# Editing a minibinder against a nuclear transport factor 2 family protein

The starting design is a helical, 68-residue minibinder set against a nuclear transport factor 2 family protein from Sphingomonadales. All structures and binding outcomes here are computed predictions, not measurements.

Target sequence: MGRQETALMVLGEIKTGAIDPARFEPDGIWWSNAGFSLSIAEFNGLLGLLHEQTEAGIAVTPGRVLEVDDTVVIEATSHAMLRNGTRYDNRYAFLFRFEDEVLSEVREYSDTAHVFQTFDLQT

Starting binder: DRRRLIRLAKAAYGDSMDFAAYAILQKYLDTGNDAEAVARHFGMSLERARSRVRKIKERMDEYERQQQ

A model of the two together, with the target as the first chain:
Amino acid sequence: MGRQETALMVLGEIKTGAIDPARFEPDGIWWSNAGFSLSIAEFNGLLGLLHEQTEAGIAVTPGRVLEVDDTVVIEATSHAMLRNGTRYDNRYAFLFRFEDEVLSEVREYSDTAHVFQTFDLQT
Amino acid sequence: DRRRLIRLAKAAYGDSMDFAAYAILQKYLDTGNDAEAVARHFGMSLERARSRVRKIKERMDEYERQQQ
Repeated sequence: MGRQETALMVLGEIKTGAIDPARFEPDGIWWSNAGFSLSIAEFNGLLGLLHEQTEAGIAVTPGRVLEVDDTVVIEATSHAMLRNGTRYDNRYAFLFRFEDEVLSEVREYSDTAHVFQTFDLQT
Repeated sequence: DRRRLIRLAKAAYGDSMDFAAYAILQKYLDTGNDAEAVARHFGMSLERARSRVRKIKERMDEYERQQQ
């Protein structure tokens, strides 16, 4: 499976509420400009909390896909309806860094104000 | 008290948003201040969960002192 296909599969897994850790090196990380750097297990904990607030998961739609050296860059948008009736619609650039065919890092750039305002963790 | 602590954390982090810190704090509070439950949920060691919670509390305490 190629690098671009692997990256697209990871983005598709977001809707399910968990990323397959087997796609990553054991010390693989997910970084976000929302202020965190997490192992994949930790990221799945965070993603799971967000997923639980949605009716049907966060659907990510890939746009442009670029590959340079060991990195795949994917522009994307997302959409979710939250159980509380709020809409979540975000825009992204994802940088997927590979060691050979295995992911070592994902860097997620998004509208972080929208994430913070939409997924209110005060229940 | 839970809502006050979450709001305080949001204020203490200001523009340098750390969205994972809020999620960790919320899980901690929702489980009755149970760092072991945080560790299980996020797949991290108990030591790391305790460290993350302590750092969040320290940031909030520092913010409150600056407001006085």

The binder's F19, in helix 2, sits among the target's F36, L46, L50, V115, F116 and F119. Binder H41 and F42, in helix 3, lie along the target helix carrying G45 and L49. Binder K10 and R48 form salt bridges with target D120 and E42, respectively.

Each variant edits the reference, the best binder so far.

## 1. What does F42L do in helix 3?

Predicted binding is far weaker, with no reliable placement on the target. Binder F42 rests on target G45, L46 and L49 and shares a backbone hydrogen bond with target E42. Glycine leaves room for a flat ring, and leucine probably covers that patch less well.

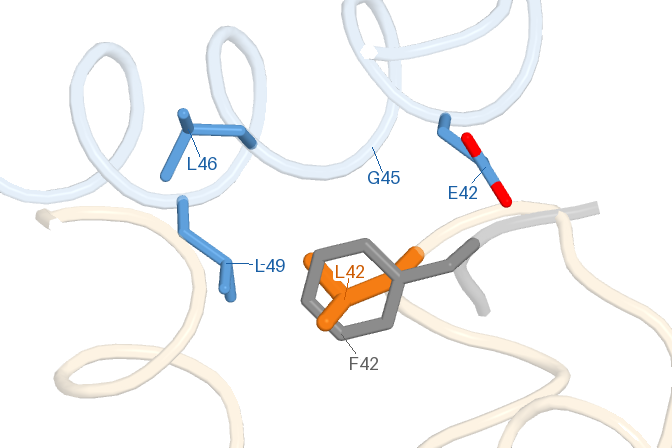
F42L beside target E42, G45, L46 and L49, with the old side chain gray, the new one orange and target residues blue. The close-ups each come from a single predicted structure, whose polar contacts are dashed; the text counts only contacts that most of the models share.

## 2. How do Y22W, A35D and H41Q fare together?

The variant ranks better and becomes the reference. Binder Y22 packs against target F116, while the larger tryptophan also reaches D120 and L121. In binder helix 3, Q41 keeps histidine's hydrogen bond to the target's G45 backbone and its packing on L49, though not on G45. Binder position 35 makes no lasting contact either way. Tryptophan's wider reach may help, but no edit is isolated.

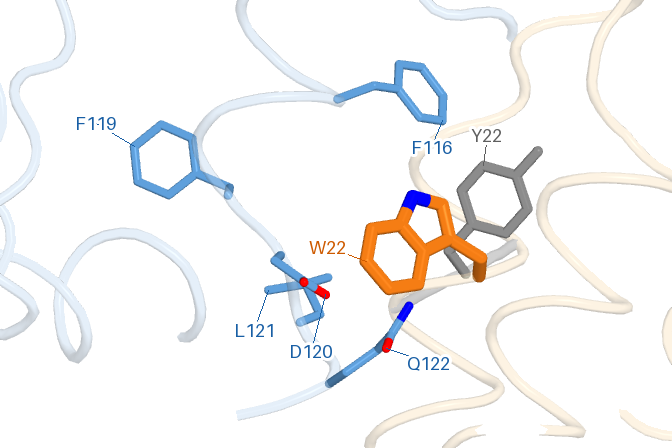
Y22W with target F116, D120 and L121.

## 3. What happens with R3N and F19P?

Computed binding goes down sharply, and the docking becomes uncertain. Binder R3 only grazes target Q122, whereas F19 fills a hydrophobic pocket and hydrogen-bonds to the target's A34 backbone. Proline lacks both the aromatic ring and a backbone NH, making it the likelier cause.

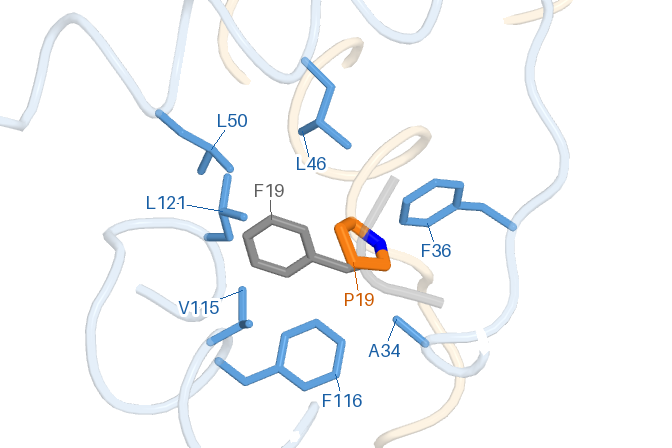
F19P with target A34, F36, L46 and F116.

## 4. What about F19I alone?

Predicted affinity is far lower, without a dependable pose. Isoleucine is hydrophobic, but shorter and branched near the backbone. The pocket between target F36, L46 and F116 seems to need phenylalanine's shape as well as its greasiness.

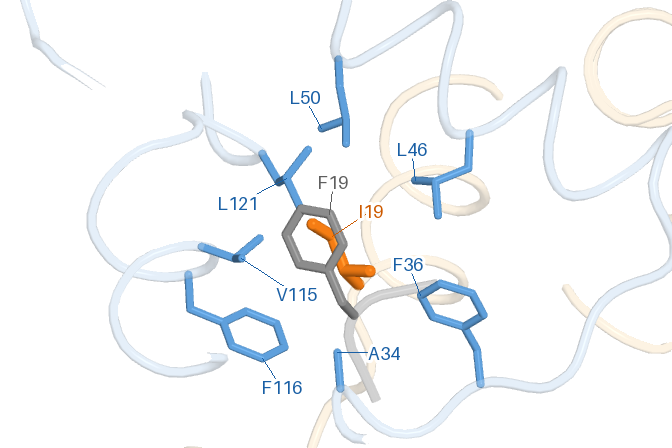
F19I with target F36, L46, L50 and F116.

## 5. Does E47A matter in helix 4?

Predicted binding is essentially unchanged, so the reference stays. Neither glutamate nor alanine steadily touches the target here, and the charge appears dispensable.

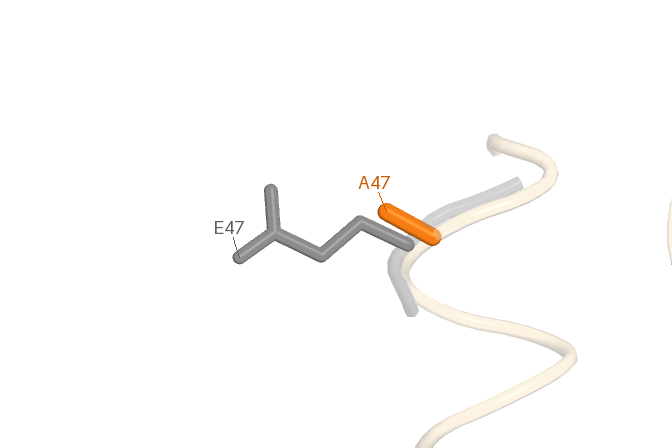
E47A, with no target residue close enough to draw.

## 6. What comes of K10L with M17F?

The pair ranks far worse and finds no convincing pose. Leucine removes the salt bridge between binder helix 1 and target D120. Binder M17, in a loop, packs against target F116 and shares a backbone hydrogen bond with G35, an arrangement a rigid ring may disturb. Either edit could be responsible.

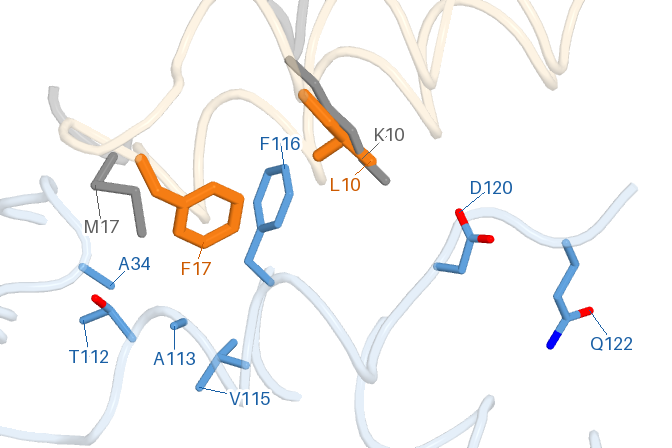
K10L and M17F with target F116 and D120.

## 7. How does D18I fare in the loop?

Computed binding falls steeply, leaving the placement unresolved. Binder D18 only brushes target A34, G35, F36 and F116, so contacts explain little. Aspartate often caps the start of a helix, and it may position the neighboring binder F19 this way, which isoleucine cannot do.

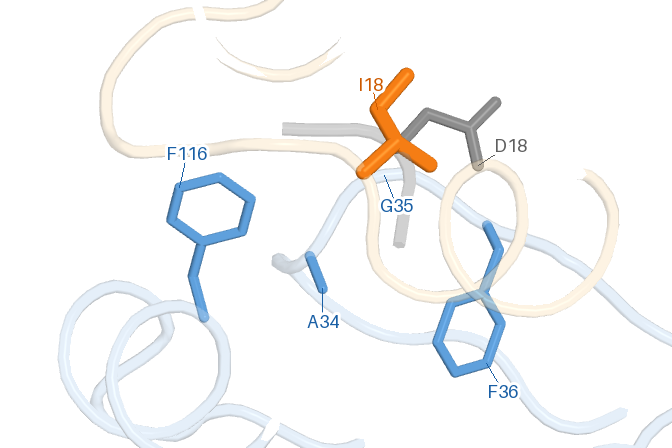
D18I with target A34, G35, F36 and F116.

## 8. What do I6T, Q41S and F42Y do?

Predicted binding is much weaker, with no trustworthy pose. Threonine shrinks the helix 1 side chain lying against target Q122. Serine may be too short to reach target G45 and L49 as glutamine does, and tyrosine brings a hydroxyl to a largely nonpolar patch. Their effects cannot be separated.

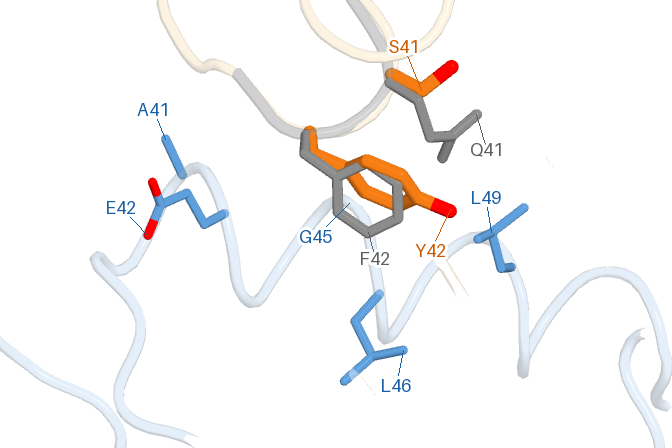
Q41S and F42Y laid onto the reference pose, with target G45, L46 and L49.

## 9. What if Q26N accompanies F42L?

The variant ranks far worse and has no settled placement. Binder Q26, in helix 2, packs against target L121 and hydrogen-bonds to the backbone of L121 and Q122. Asparagine has less reach, but F42L already caused a large drop alone, so this says little about Q26N.

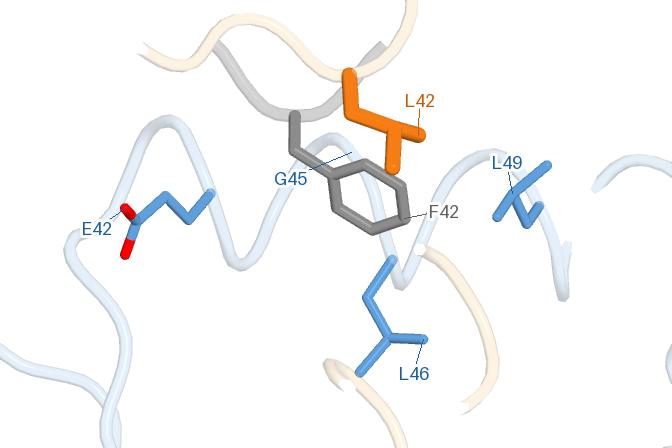
F42L laid onto the reference pose, with target G45, L46 and L49.

## 10. How does F19M pair with F42Y?

Predicted affinity is much lower, and no clear pose emerges. Flexible methionine replaces the ring in the pocket by target F36 and F116, while tyrosine adds polarity near target L46 and L49. Either could spoil the fit.

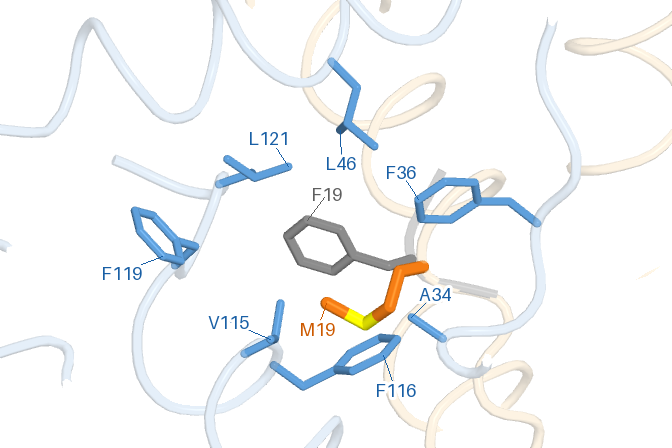
F19M laid onto the reference pose, with target F36, L46 and F116.

## 11. What follows from I6T, M17F and R48E?

Computed binding goes down a long way, although the binder still docks. Binder T6 keeps the contact with target Q122. Binder F17 still packs against target F116, but the backbone bond to G35 is lost. In helix 4, R48E turns a salt bridge with target E42 into a meeting of like charges, while binder R52 takes up the bridge. Repulsion and the lost bond may both contribute.

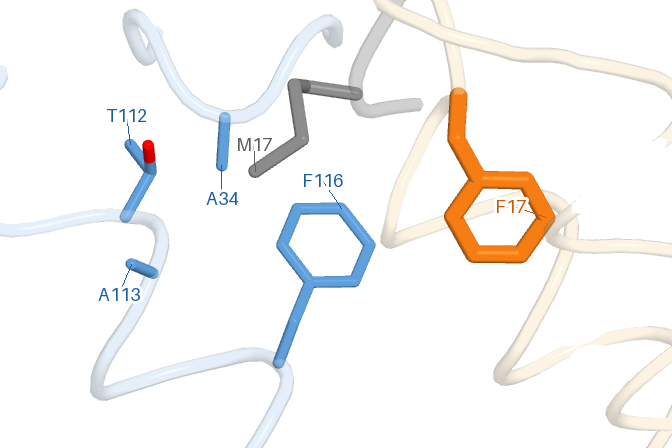
M17F with target A34, T112, A113 and F116.

## 12. What is the effect of F19W, Q41H and G43W?

Predicted binding is far weaker, and the pose is uncertain. Tryptophan may overfill the pocket holding binder F19. Binder G43 barely reaches target A41, but its loop may depend on glycine's flexibility. Q41H restores the starting histidine, which docked against target G45 and L49, so the tryptophans are likelier causes.

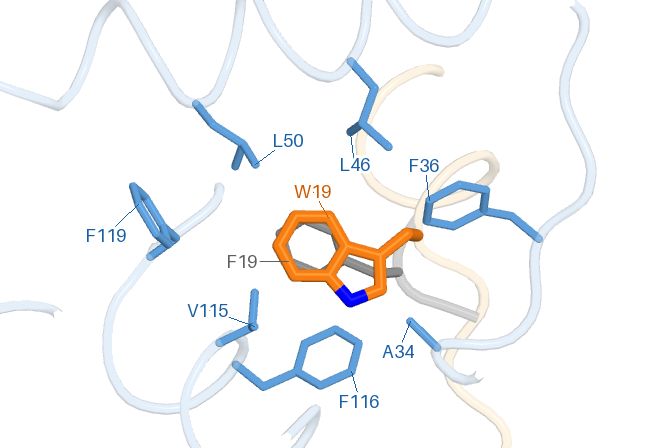
F19W with target F36, L46, L50 and F116.

## 13. Where do K10D, A20L and F42Y lead?

The combination ranks far worse, with no credible docking. Aspartate puts a negative charge where lysine paired with target D120. Leucine may crowd target F36 and L38, which binder A20 lies against. Tyrosine again alters the ring beside target G45, but has not been tested alone.

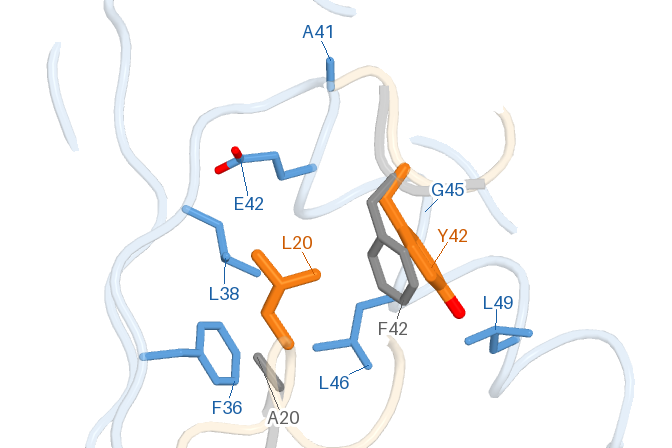
A20L and F42Y laid onto the reference pose, with target F36, L38, G45 and L46.

## 14. How do R2D, M17V and D18S play out?

Predicted affinity is lower, though the binder stays docked. R2D gives up glancing contacts with target Q122 and T123. Valine loses methionine's packing on target F116 and its backbone bond to G35, which may explain the drop. Meanwhile, binder S18 settles against target G35 and binder Y13 against F116. Serine can cap a helix too, perhaps helping preserve a pose.

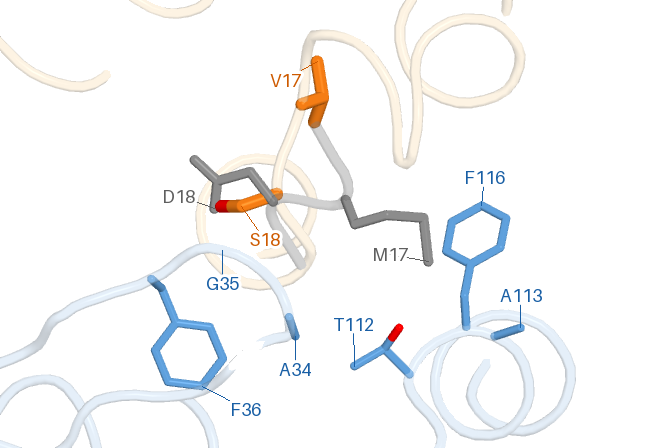
M17V and D18S with target G35, F36 and F116.

## 15. What changes with R2H, K10W and W22Q?

Computed binding drops heavily, with no secure placement. Binder R2 has little contact to lose, but K10W removes the salt bridge to target D120, and W22Q removes the broad ring lying on target F116, D120 and L121. Those two losses plausibly matter most.

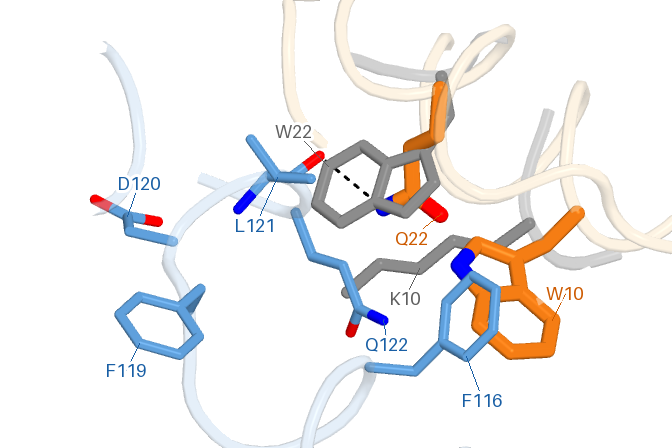
K10W and W22Q with target F116, D120 and L121.

## 16. How does D18L compare?

Predicted binding is much weaker, again without a reliable pose. Leucine, like isoleucine, has no side-chain hydrogen bonding to offer. With binder D18 only skimming the target around G35, both results suggest a role in shaping the binder's loop.

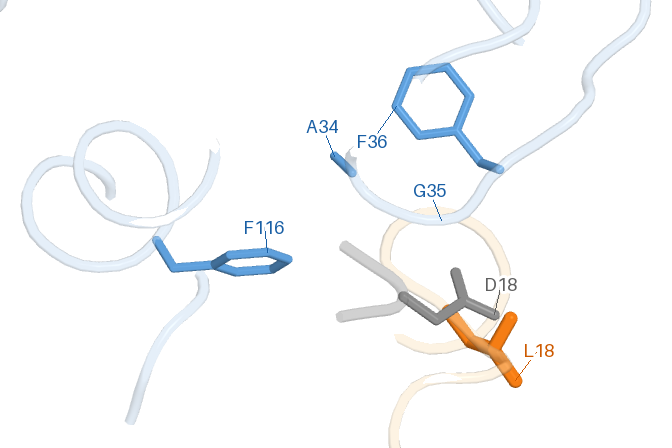
D18L with target A34, G35, F36 and F116.

## 17. Does R3H make a difference?

The variant ranks about level, and the reference stands. Histidine loses arginine's faint contact with target Q122, while binder I6 picks up target T123. This edge of helix 1 seems to contribute little.

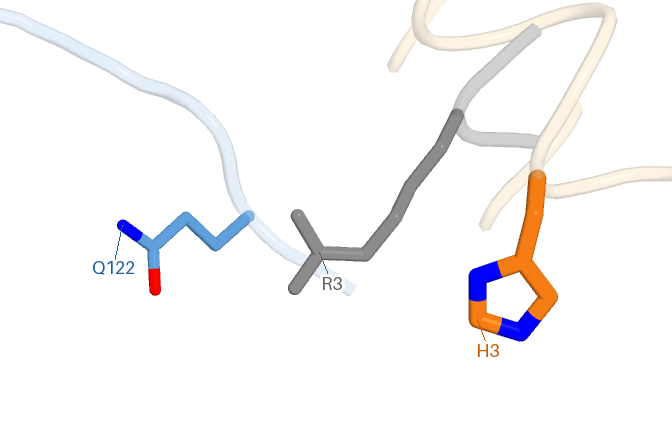
R3H with target Q122.

## 18. What do A9L and L25F do in helices 1 and 2?

Predicted affinity is higher, and both edits enter the reference. Neither position steadily touches the target before or after, so contacts do not explain the gain. The larger hydrophobic side chains might improve packing within the binder.

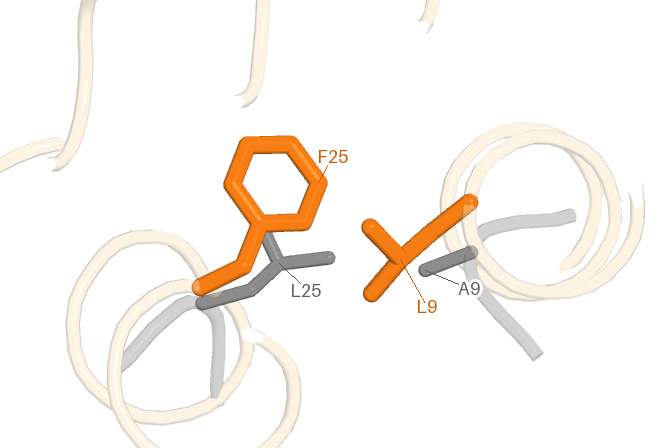
A9L and L25F, with no target residue close enough to draw.

## 19. What does Q26A do in helix 2?

Computed binding goes up, and the edit is kept. Alanine packs against target L121 as glutamine did, and binder F19 gains contact with L121 too. A small, helix-friendly side chain may let that leucine settle closer.

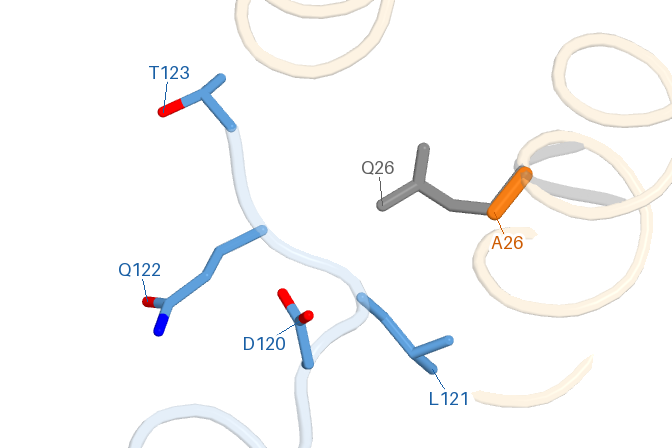
Q26A with target D120, L121, Q122 and T123.

## What this target wants from a binder

The best design carries Y22W, A35D, H41Q, A9L, L25F and Q26A. Its predicted binding is far stronger than the starting design's, with a confidently modeled interface.

Final binder: DRRRLIRLLKAAYGDSMDFAAWAIFAKYLDTGNDDEAVARQFGMSLERARSRVRKIKERMDEYERQQQ

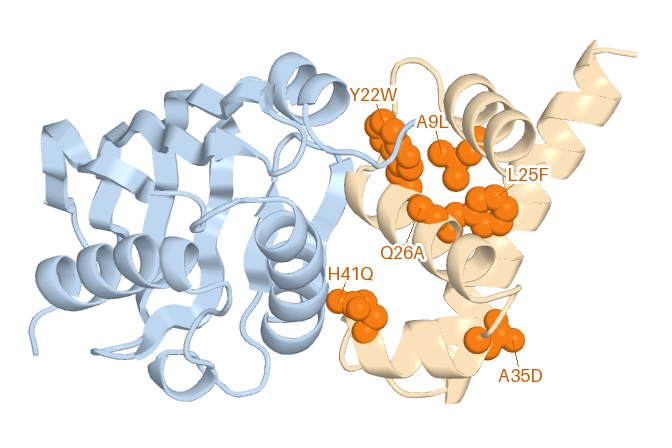
The final complex, with the target pale blue, the binder pale orange and side chains that differ from the start as orange spheres.

The predictions favor two phenylalanine anchors: binder F19 in the pocket around target F36, L46 and F116, and binder F42 over target G45, L46 and L49. Every variant replacing either ranks far worse, though only F19I and F42L are tested alone.

Around them, the predictions favor a small residue at binder position 26 beside target L121, and aspartate over bulky hydrophobics at binder position 18. Evidence from combined edits also supports binder W22 against target F116 and L121, a small A20 by target F36 and L38, M17 on target F116, Q41 reaching the target's G45 backbone, and a positive R48 facing target E42. Away from the interface, binder L9 and F25 help as a pair.

The changes to avoid, by these predictions, are reshaping the anchors, putting hydrophobic bulk at binder position 18 and, more tentatively, placing negative charges opposite target E42 or D120.